Nanobody design against a cyclophilin-like domain

The target was a cyclophilin-like domain-containing protein from Actinomycetes.

Target sequence: MAPTEHGRTTRIRVRAEGVVLLGRLDDNPAARALVEQLPVTLTFRHFNAAELISPLHRPLPMAGMPAGADPSPQDIGYYAPSRDLVFYYGDVGFWNGIAILGSFESDLAALAHHDGDVTATVELMQ

Starting nanobody, numbered sequentially along the chain: DVQLQESGGGLVQAGGSLRLSCAASGSVSSLQAMGWWRQAPGKEREFVARIIKNGATDLADSVKGRFTISIDSAENTLALQMNRLKPEDTAVYYCFADGSAIYWGQGTQVTVSS

Folding the sequences together gives this model.
Amino acid sequence: MAPTEHGRTTRIRVRAEGVVLLGRLDDNPAARALVEQLPVTLTFRHFNAAELISPLHRPLPMAGMPAGADPSPQDIGYYAPSRDLVFYYGDVGFWNGIAILGSFESDLAALAHHDGDVTATVELMQ
Amino acid sequence: DVQLQESGGGLVQAGGSLRLSCAASGSVSSLQAMGWWRQAPGKEREFVARIIKNGATDLADSVKGRFTISIDSAENTLALQMNRLKPEDTAVYYCFADGSAIYWGQGTQVTVSS
């Protein structure tokens, strides 16, 4: 594979509940480790009226990541103490143990407004 | 700083129950979450349960319906009620807290005999 420009983001899609959402993963150690697990099909549940969460089978490394983060709506994150992949649709404030992995380009509202659990496949685009 | 002290571990027969406690002391006003992880012999640590400041709970699929996480009347004492215990629940159980930093206890052994 030819070298590419440093800082290039990785395109992903999330397929769930009859919709397809597009997103991007940042170039950081935790996001790269998530890419290595894709494609993955997970069942997300609503949590804290702001998050869709699902545990990953394998933890993401936090080495090289900030100690915590304050995610924005549309962010894709990871909460290390619970090993959760997180789609944020509300504000949660700063938490130690959150890694920001990327964000949705598509509006997350389609999944955020779904009642009950959401089964979704997260995969690389192309 | 926050200090965490687990208690309540022990030996129990399969099908039995145990209640673990974790007392938090020190700078506890900053805590946003408390919870439990466990590590079985020869296995990776795994998440068990957490509870956040507003009362929302998150439990691992392997324990849903059998374990309940709560904060008791002391506000700073976390409990894990473990019912219908199975041999695969045998592990060292660690309390954690997330606040000004992530804090861990030293662990308490739970052994479930078949």
């Amino acid at each position: 594979m030819a070298p590419t420009e440093h800082g290039r983001t990785t395109r992903i899609r999330v397929r769930a509940e009859g919709v397809v959402l597009l997103g991007r993963l940042d170039d950081n150690p935790a996001a790269r480790a998530l890419v290595e697990q894709l494609p993955v099909t997970l069942t997300f549940r609503h949590f804290n009226a702001a998050e869709l969460i699902s545990p990953l089978h394998r933890p993401l490394p936090m080495a090289g990541m900030p100690a915590g983060a304050d995610p924005s709506p549309q962010d894709i994150g990871y909460y290390a103490p619970s090993r959760d992949l997180v789609f944020y649709y509300g504000d949660v404030g700063f938490w130690n143990g959150i890694a920001i992995l990327g964000s949705f380009e598509s509006d997350l509202a389609a999944l955020a407004h779904h009642d009950g659990d959401v089964t979704a496949t997260v995969e690389l685009m192309q | 700083d926050v200090q965490l002290q687990e208690s309540g571990g022990g030996l129990v027969q399969a099908g039995g129950s145990l209640r673990l406690s974790c007392a938090a002391s020190g700078s506890v006003s900053s805590l946003q979450a408390m919870g439990w992880w466990r590590q079985a012999p020869g296995k990776e640590r795994e998440f068990v349960a957490r509870i956040i400041k507003n009362g929302a709970t998150d439990l691992a699929d392997s324990v849903k319906g059998r374990f309940t996480i709560s904060i008791d009347s002391a506000e700073n004492t976390l409990a894990l009620q473990m019912n219908r215990l199975k041999p695969e629940d045998t592990a060292v159980y660690y309390c954690f807290a997330d606040g000004s930093a992530i804090y861990w206890g030293q662990g308490t052994q739970v052994t479930v005999s078949s």

All structures and binding outcomes here were predicted from modelled interfaces, and none was measured.

1. The first variant combined R50K and I102G. In the binder's CDR2, R50 lay against target F47, Y79 and S82 and formed a salt bridge with D84, while I102 in CDR3 rested on target N96. Predicted recognition of the target was far poorer, and the starting design remained the parent. No reliable pose emerged, so the loss could not be traced to particular contacts.

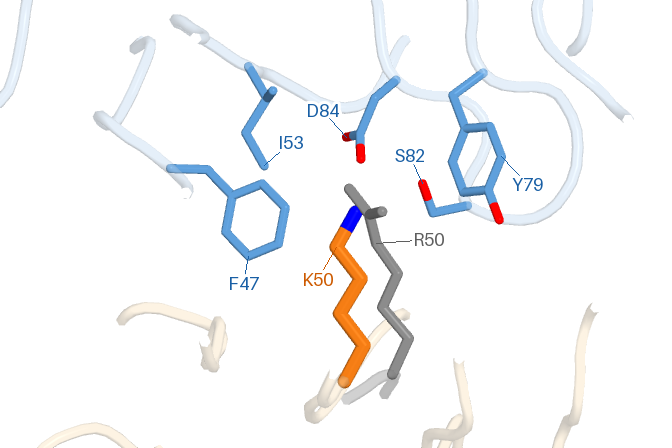
R50K near target F47, I53, Y79, S82 and D84, with the old side chain gray, the new one orange and target residues blue. Throughout, dashed lines are the polar contacts of just the one model drawn; the discussion ignores those that don't recur across predictions.

2. A33M changed a CDR1 alanine that touched target W95, and T57V a CDR2 threonine that only grazed target F47. The pair seemed to enhance predicted affinity and became the parent. M33 reached target Y79 as well as W95, whereas V57 stayed peripheral. A longer hydrophobic side chain spanning two aromatics was the likelier benefit, although binder E44 also gained a salt bridge with target R83 as other framework contacts there lapsed.

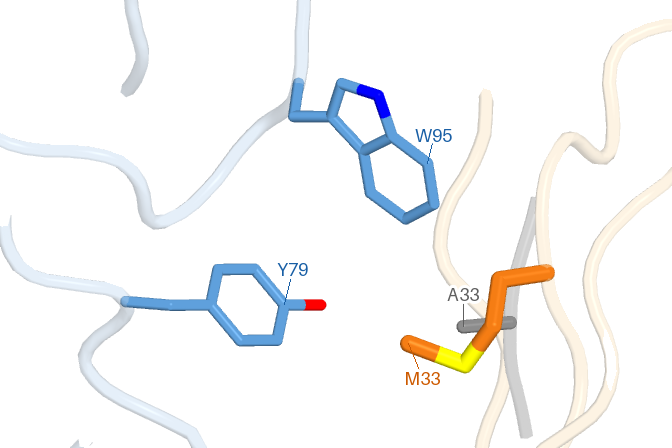
A33M beside target Y79 and W95.

3. V57M revisited the position at the edge of target F47, and I102F replaced the isoleucine on target N96. With both edits, predicted affinity rose, and this variant became the parent. M57 still hardly met the target, but F102 covered target P81, N96 and G97. A flat ring plausibly suited this proline and the neighbouring loop.

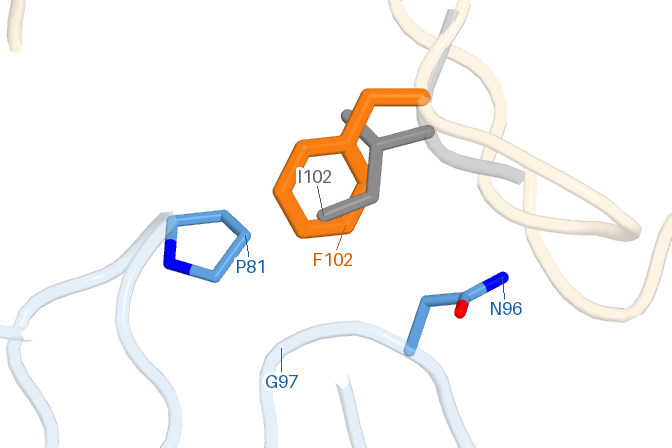
I102F beside target P81, N96 and G97.

4. D58T removed a CDR2 aspartate that paired with target R45 and touched target F47, but also sat near the like-charged D84. F96H replaced a CDR3 ring lying on target P81. Together they greatly weakened predicted binding and were dropped. T58 kept only the F47 contact, H96 scarcely reached P81, and binder M33 lost target Y79. The smaller, more polar histidine may have made a poor cover for the proline.

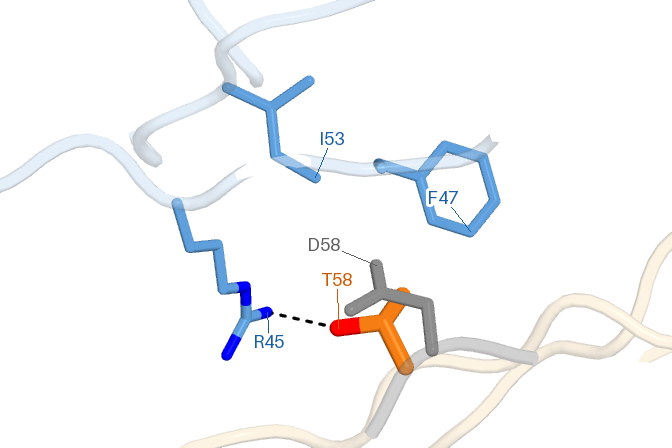
D58T with target R45, F47 and I53.

5. D58N neutralized the same aspartate, and S100D changed a CDR3 serine whose backbone hydrogen-bonded to target N96. Predicted binding was about level with the parent, which was kept. D100 preserved the backbone bond. N58 still touched target F47 and lost the salt bridge, but also escaped the repulsion from D84, while binder L59 gained a backbone hydrogen bond to target R45. These effects may have cancelled. The bridge thus looked dispensable, pointing suspicion in variant 4 toward F96H.

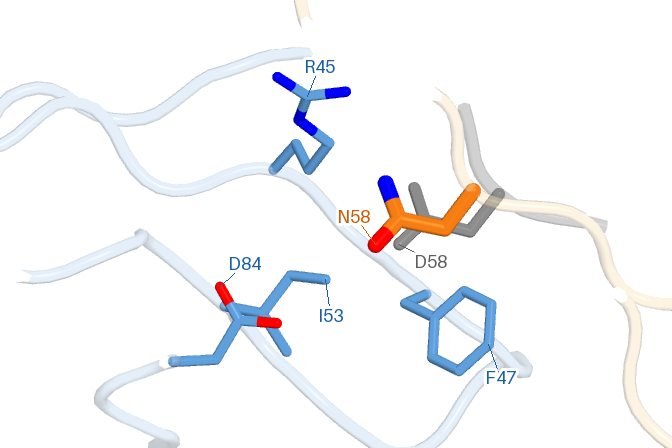
D58N with target R45, F47, I53 and D84.

6. D98Q and G99R altered adjacent CDR3 residues: D98 hydrogen-bonded to target Y79, and the G99 backbone to target N96. In this variant, predicted recognition was much poorer, and the parent stayed. The pose shifted, neither new residue held a stable contact, and binder F102 lost target G97. The loop probably could not seat two longer side chains in its original position.

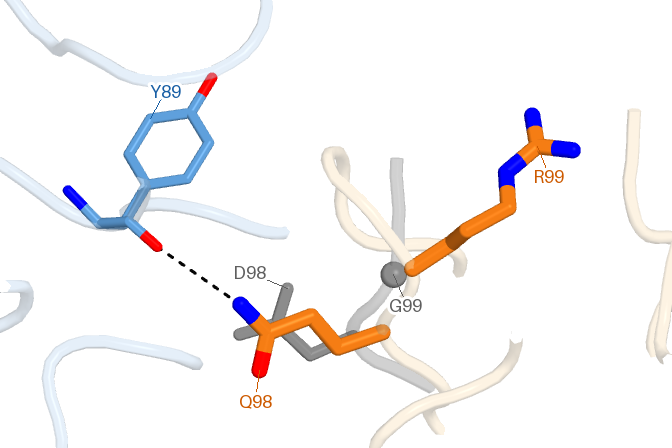
D98Q and G99R, with the old binder laid onto the new pose and target Y89 drawn.

7. F96V shrank the side chain on target P81, and G99Y enlarged the glycine bonded to target N96. These edits appeared to diminish modelled affinity and were not kept. Neither V96 nor Y99 contacted the target consistently, and binder M33 again lost target Y79. Valine was presumably too short to reach the proline, though the tyrosine may have shared the blame.

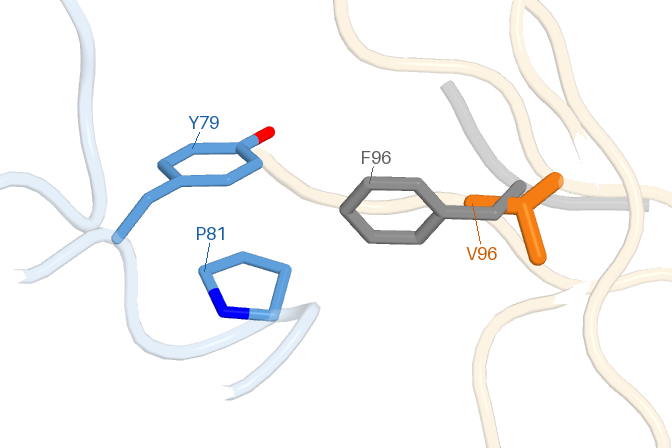
F96V near target Y79 and P81.

8. A56L extended a CDR2 alanine touching target N48, while F102L replaced the ring over target P81, N96 and G97. With these edits, predicted affinity fell, so the parent stood. L56 added a contact with target F47, but L102 missed G97, and binder E44 lost its bridge to target R83. The extra CDR2 contact apparently did not compensate.

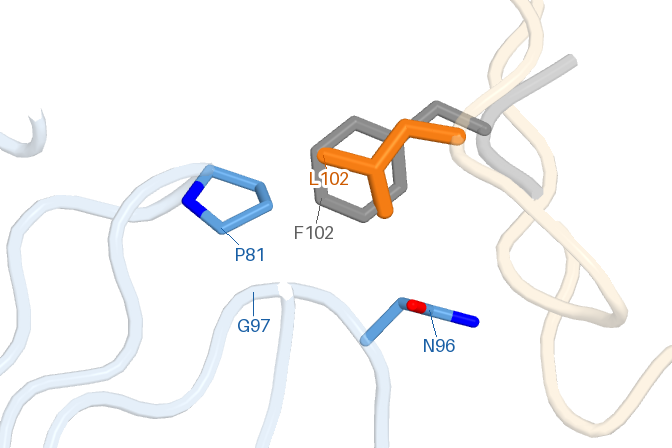
F102L beside target P81, N96 and G97.

9. M33A and F102I restored the starting residues in place of the methionine on target Y79 and W95 and the ring on target P81, N96 and G97. The reversal sharply weakened predicted binding and was discarded. A33 lost Y79, I102 lost G97, and the binder's E44 salt bridge disappeared. Since M57 was still present, positions 33 and 102 together probably accounted for most of the earlier gains.

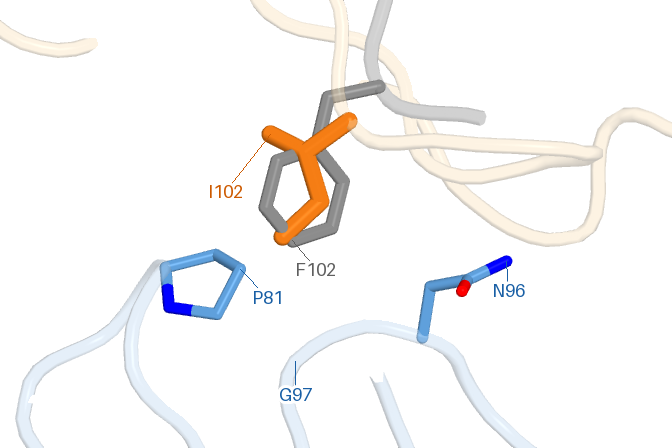
F102I beside target P81, N96 and G97.

10. Q32P replaced a CDR1 glutamine that hydrogen-bonded to the target's F94 backbone and leaned on W95. R50L replaced the arginine that, in this parent, touched target F47, hydrogen-bonded to S82 and paired with D84, albeit near the target's positive R45. Predicted binding was far below that of the parent, which was retained. P32 made no lasting contact and L50 kept only F47. Neither side chain could donate a hydrogen bond, a likely cost at both sites.

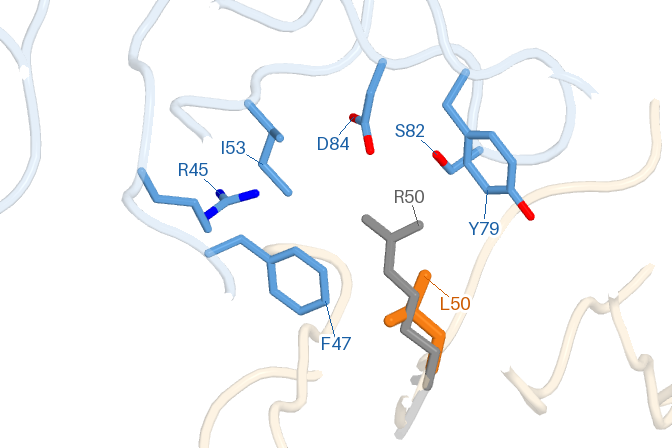
R50L among target R45, F47, I53, Y79, S82 and D84.

11. A56N made the residue beside target N48 polar, and D98T shortened the hydrogen-bond partner of target Y79. Modelled recognition was far poorer in this variant, and it was set aside. The complex could not be placed with confidence, leaving no contacts to explain the result.

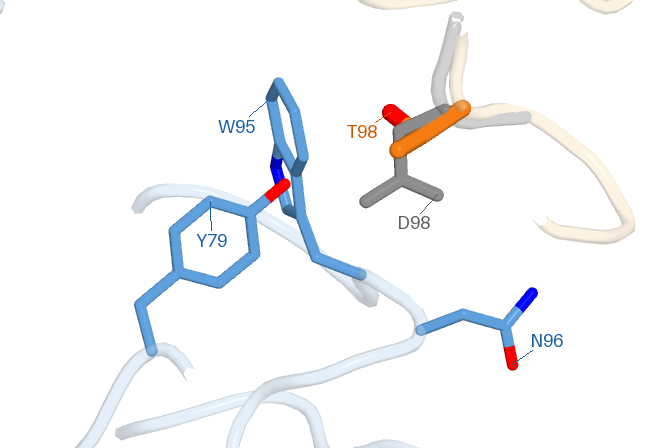
D98T near target Y79, W95 and N96.

12. M57F put a ring at the margin of target F47, and D98Y put another in place of the aspartate bonded to target Y79. The combination seemed to cut predicted affinity severely and was not adopted. F57 remained marginal, while Y98 lay on target P81 and N96 without the Y79 bond. Binder Q32 and W37 lost their hydrogen bonds to the backbones of target F94 and P81, and M33 left target W95. The bulky tyrosine may have pushed its neighbours out of register.

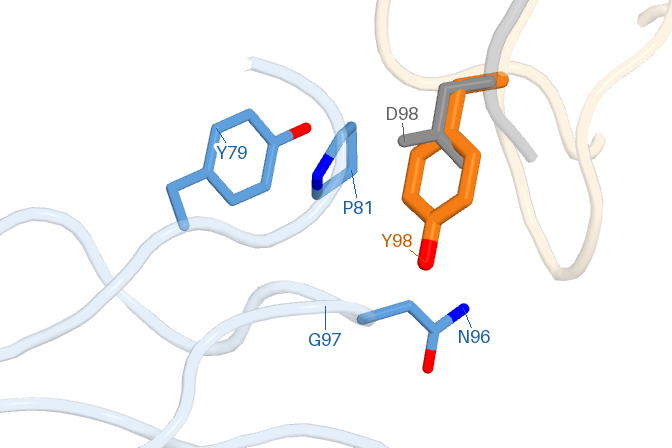
D98Y with target Y79, P81, N96 and G97, the old binder laid onto the new pose.

13. R50L, at the arginine engaging target F47, S82 and D84, was next paired with F102L, at the ring on target P81, N96 and G97. With this pair, predicted affinity fell steeply, and the parent was unchanged. L50 again kept only F47, and L102 again missed G97. The drop exceeded that of variant 8, which shared F102L, suggesting that the arginine's polar contacts mattered.

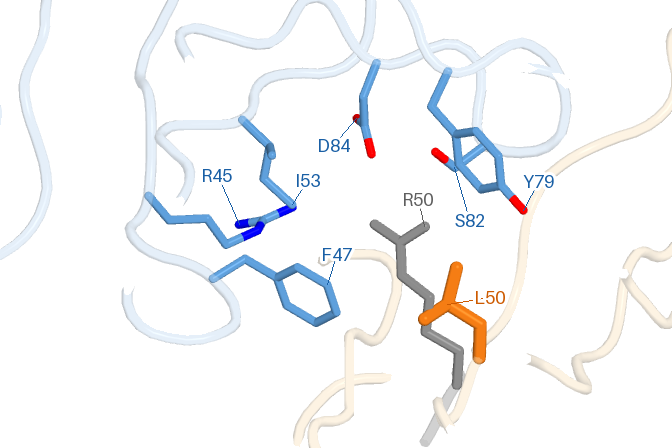
R50L with target R45, F47, I53, Y79, S82 and D84.

14. D58E lengthened the acid that met target R45 and F47, and G99Y again replaced the glycine bonded to target N96. The edits weakened predicted binding and were not carried forward. E58 traded R45 and F47 for target I53 while staying near D84, so it probably kept the repulsion without the salt bridge. Y99 retained the backbone bond this time, but its ring added no contact.

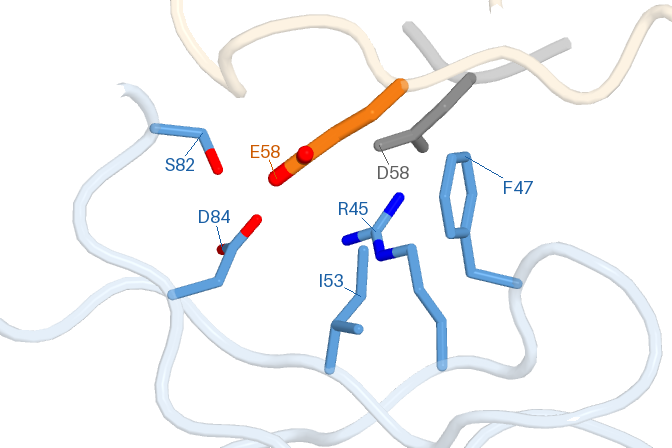
D58E among target R45, F47, I53, S82 and D84.

15. D58G and D98V removed two aspartates, the partners of target R45 and Y79 respectively. Predicted binding was much weaker than for the parent, which stayed in place. The nanobody adopted a different pose, with G58 making no regular contact and V98 against target A110, H113 and H114. As with the other replacements of D98, losing the Y79 bond may have unsettled the original fit.

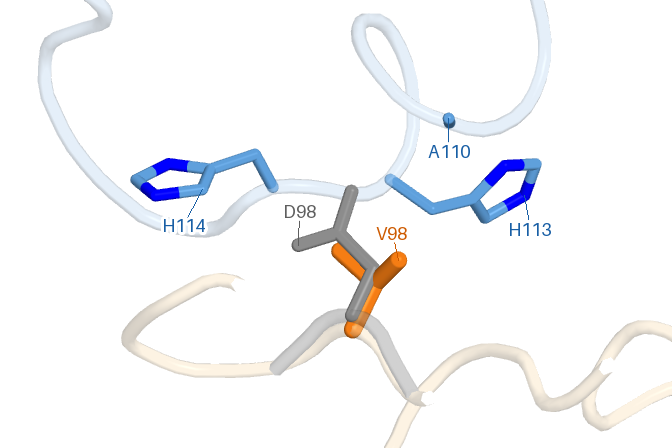
D98V with target A110, H113 and H114, the old binder laid onto the new pose.

16. G99D added a charge to the residue bonded to target N96, and F102M exchanged the ring on target P81, N96 and G97 for a flexible chain. Predicted recognition was far poorer in this variant, and the parent was kept. D99 held the backbone bond and M102 lost only G97, so the contacts did not fully explain so large a drop.

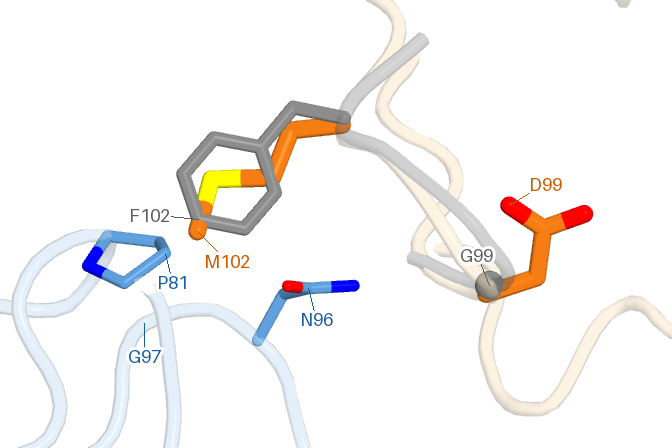
F102M and G99D beside target P81, N96 and G97.

The best design was variant 3, carrying A33M, T57M and I102F relative to the start. Its interface was modelled confidently, and it was predicted to bind far better than the starting nanobody.

Final sequence: DVQLQESGGGLVQAGGSLRLSCAASGSVSSLQMMGWWRQAPGKEREFVARIIKNGAMDLADSVKGRFTISIDSAENTLALQMNRLKPEDTAVYYCFADGSAFYWGQGTQVTVSS

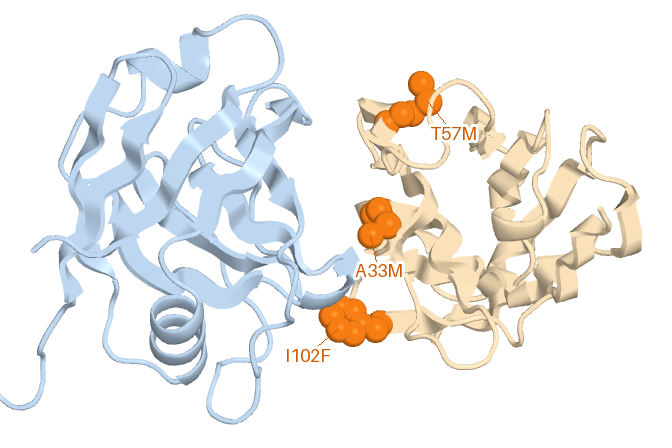
The whole final complex, with the target pale blue, the binder pale orange and side chains that differ from the start as orange spheres.

For this target, the predictions favored broad hydrophobic cover of Y79, P81 and the W95 to G97 loop. On the binder, that meant methionine at 33 and phenylalanine at 96 and 102, alongside framework W37. They also favored keeping the polar anchors: binder R50 against target S82 and D84, D98 on target Y79, and probably Q32 on the target's F94 backbone. Glycine remained the preferred residue at binder position 99. Positions 57 and 100 looked more permissive, and 58 appeared to accept asparagine as well as aspartate.

The changes to avoid were smaller or aliphatic residues at binder positions 96 and 102, replacement of R50 or D98, and added side chains at 99. Because every variant carried two edits, these preferences were inferred from recurring patterns and never isolated singly.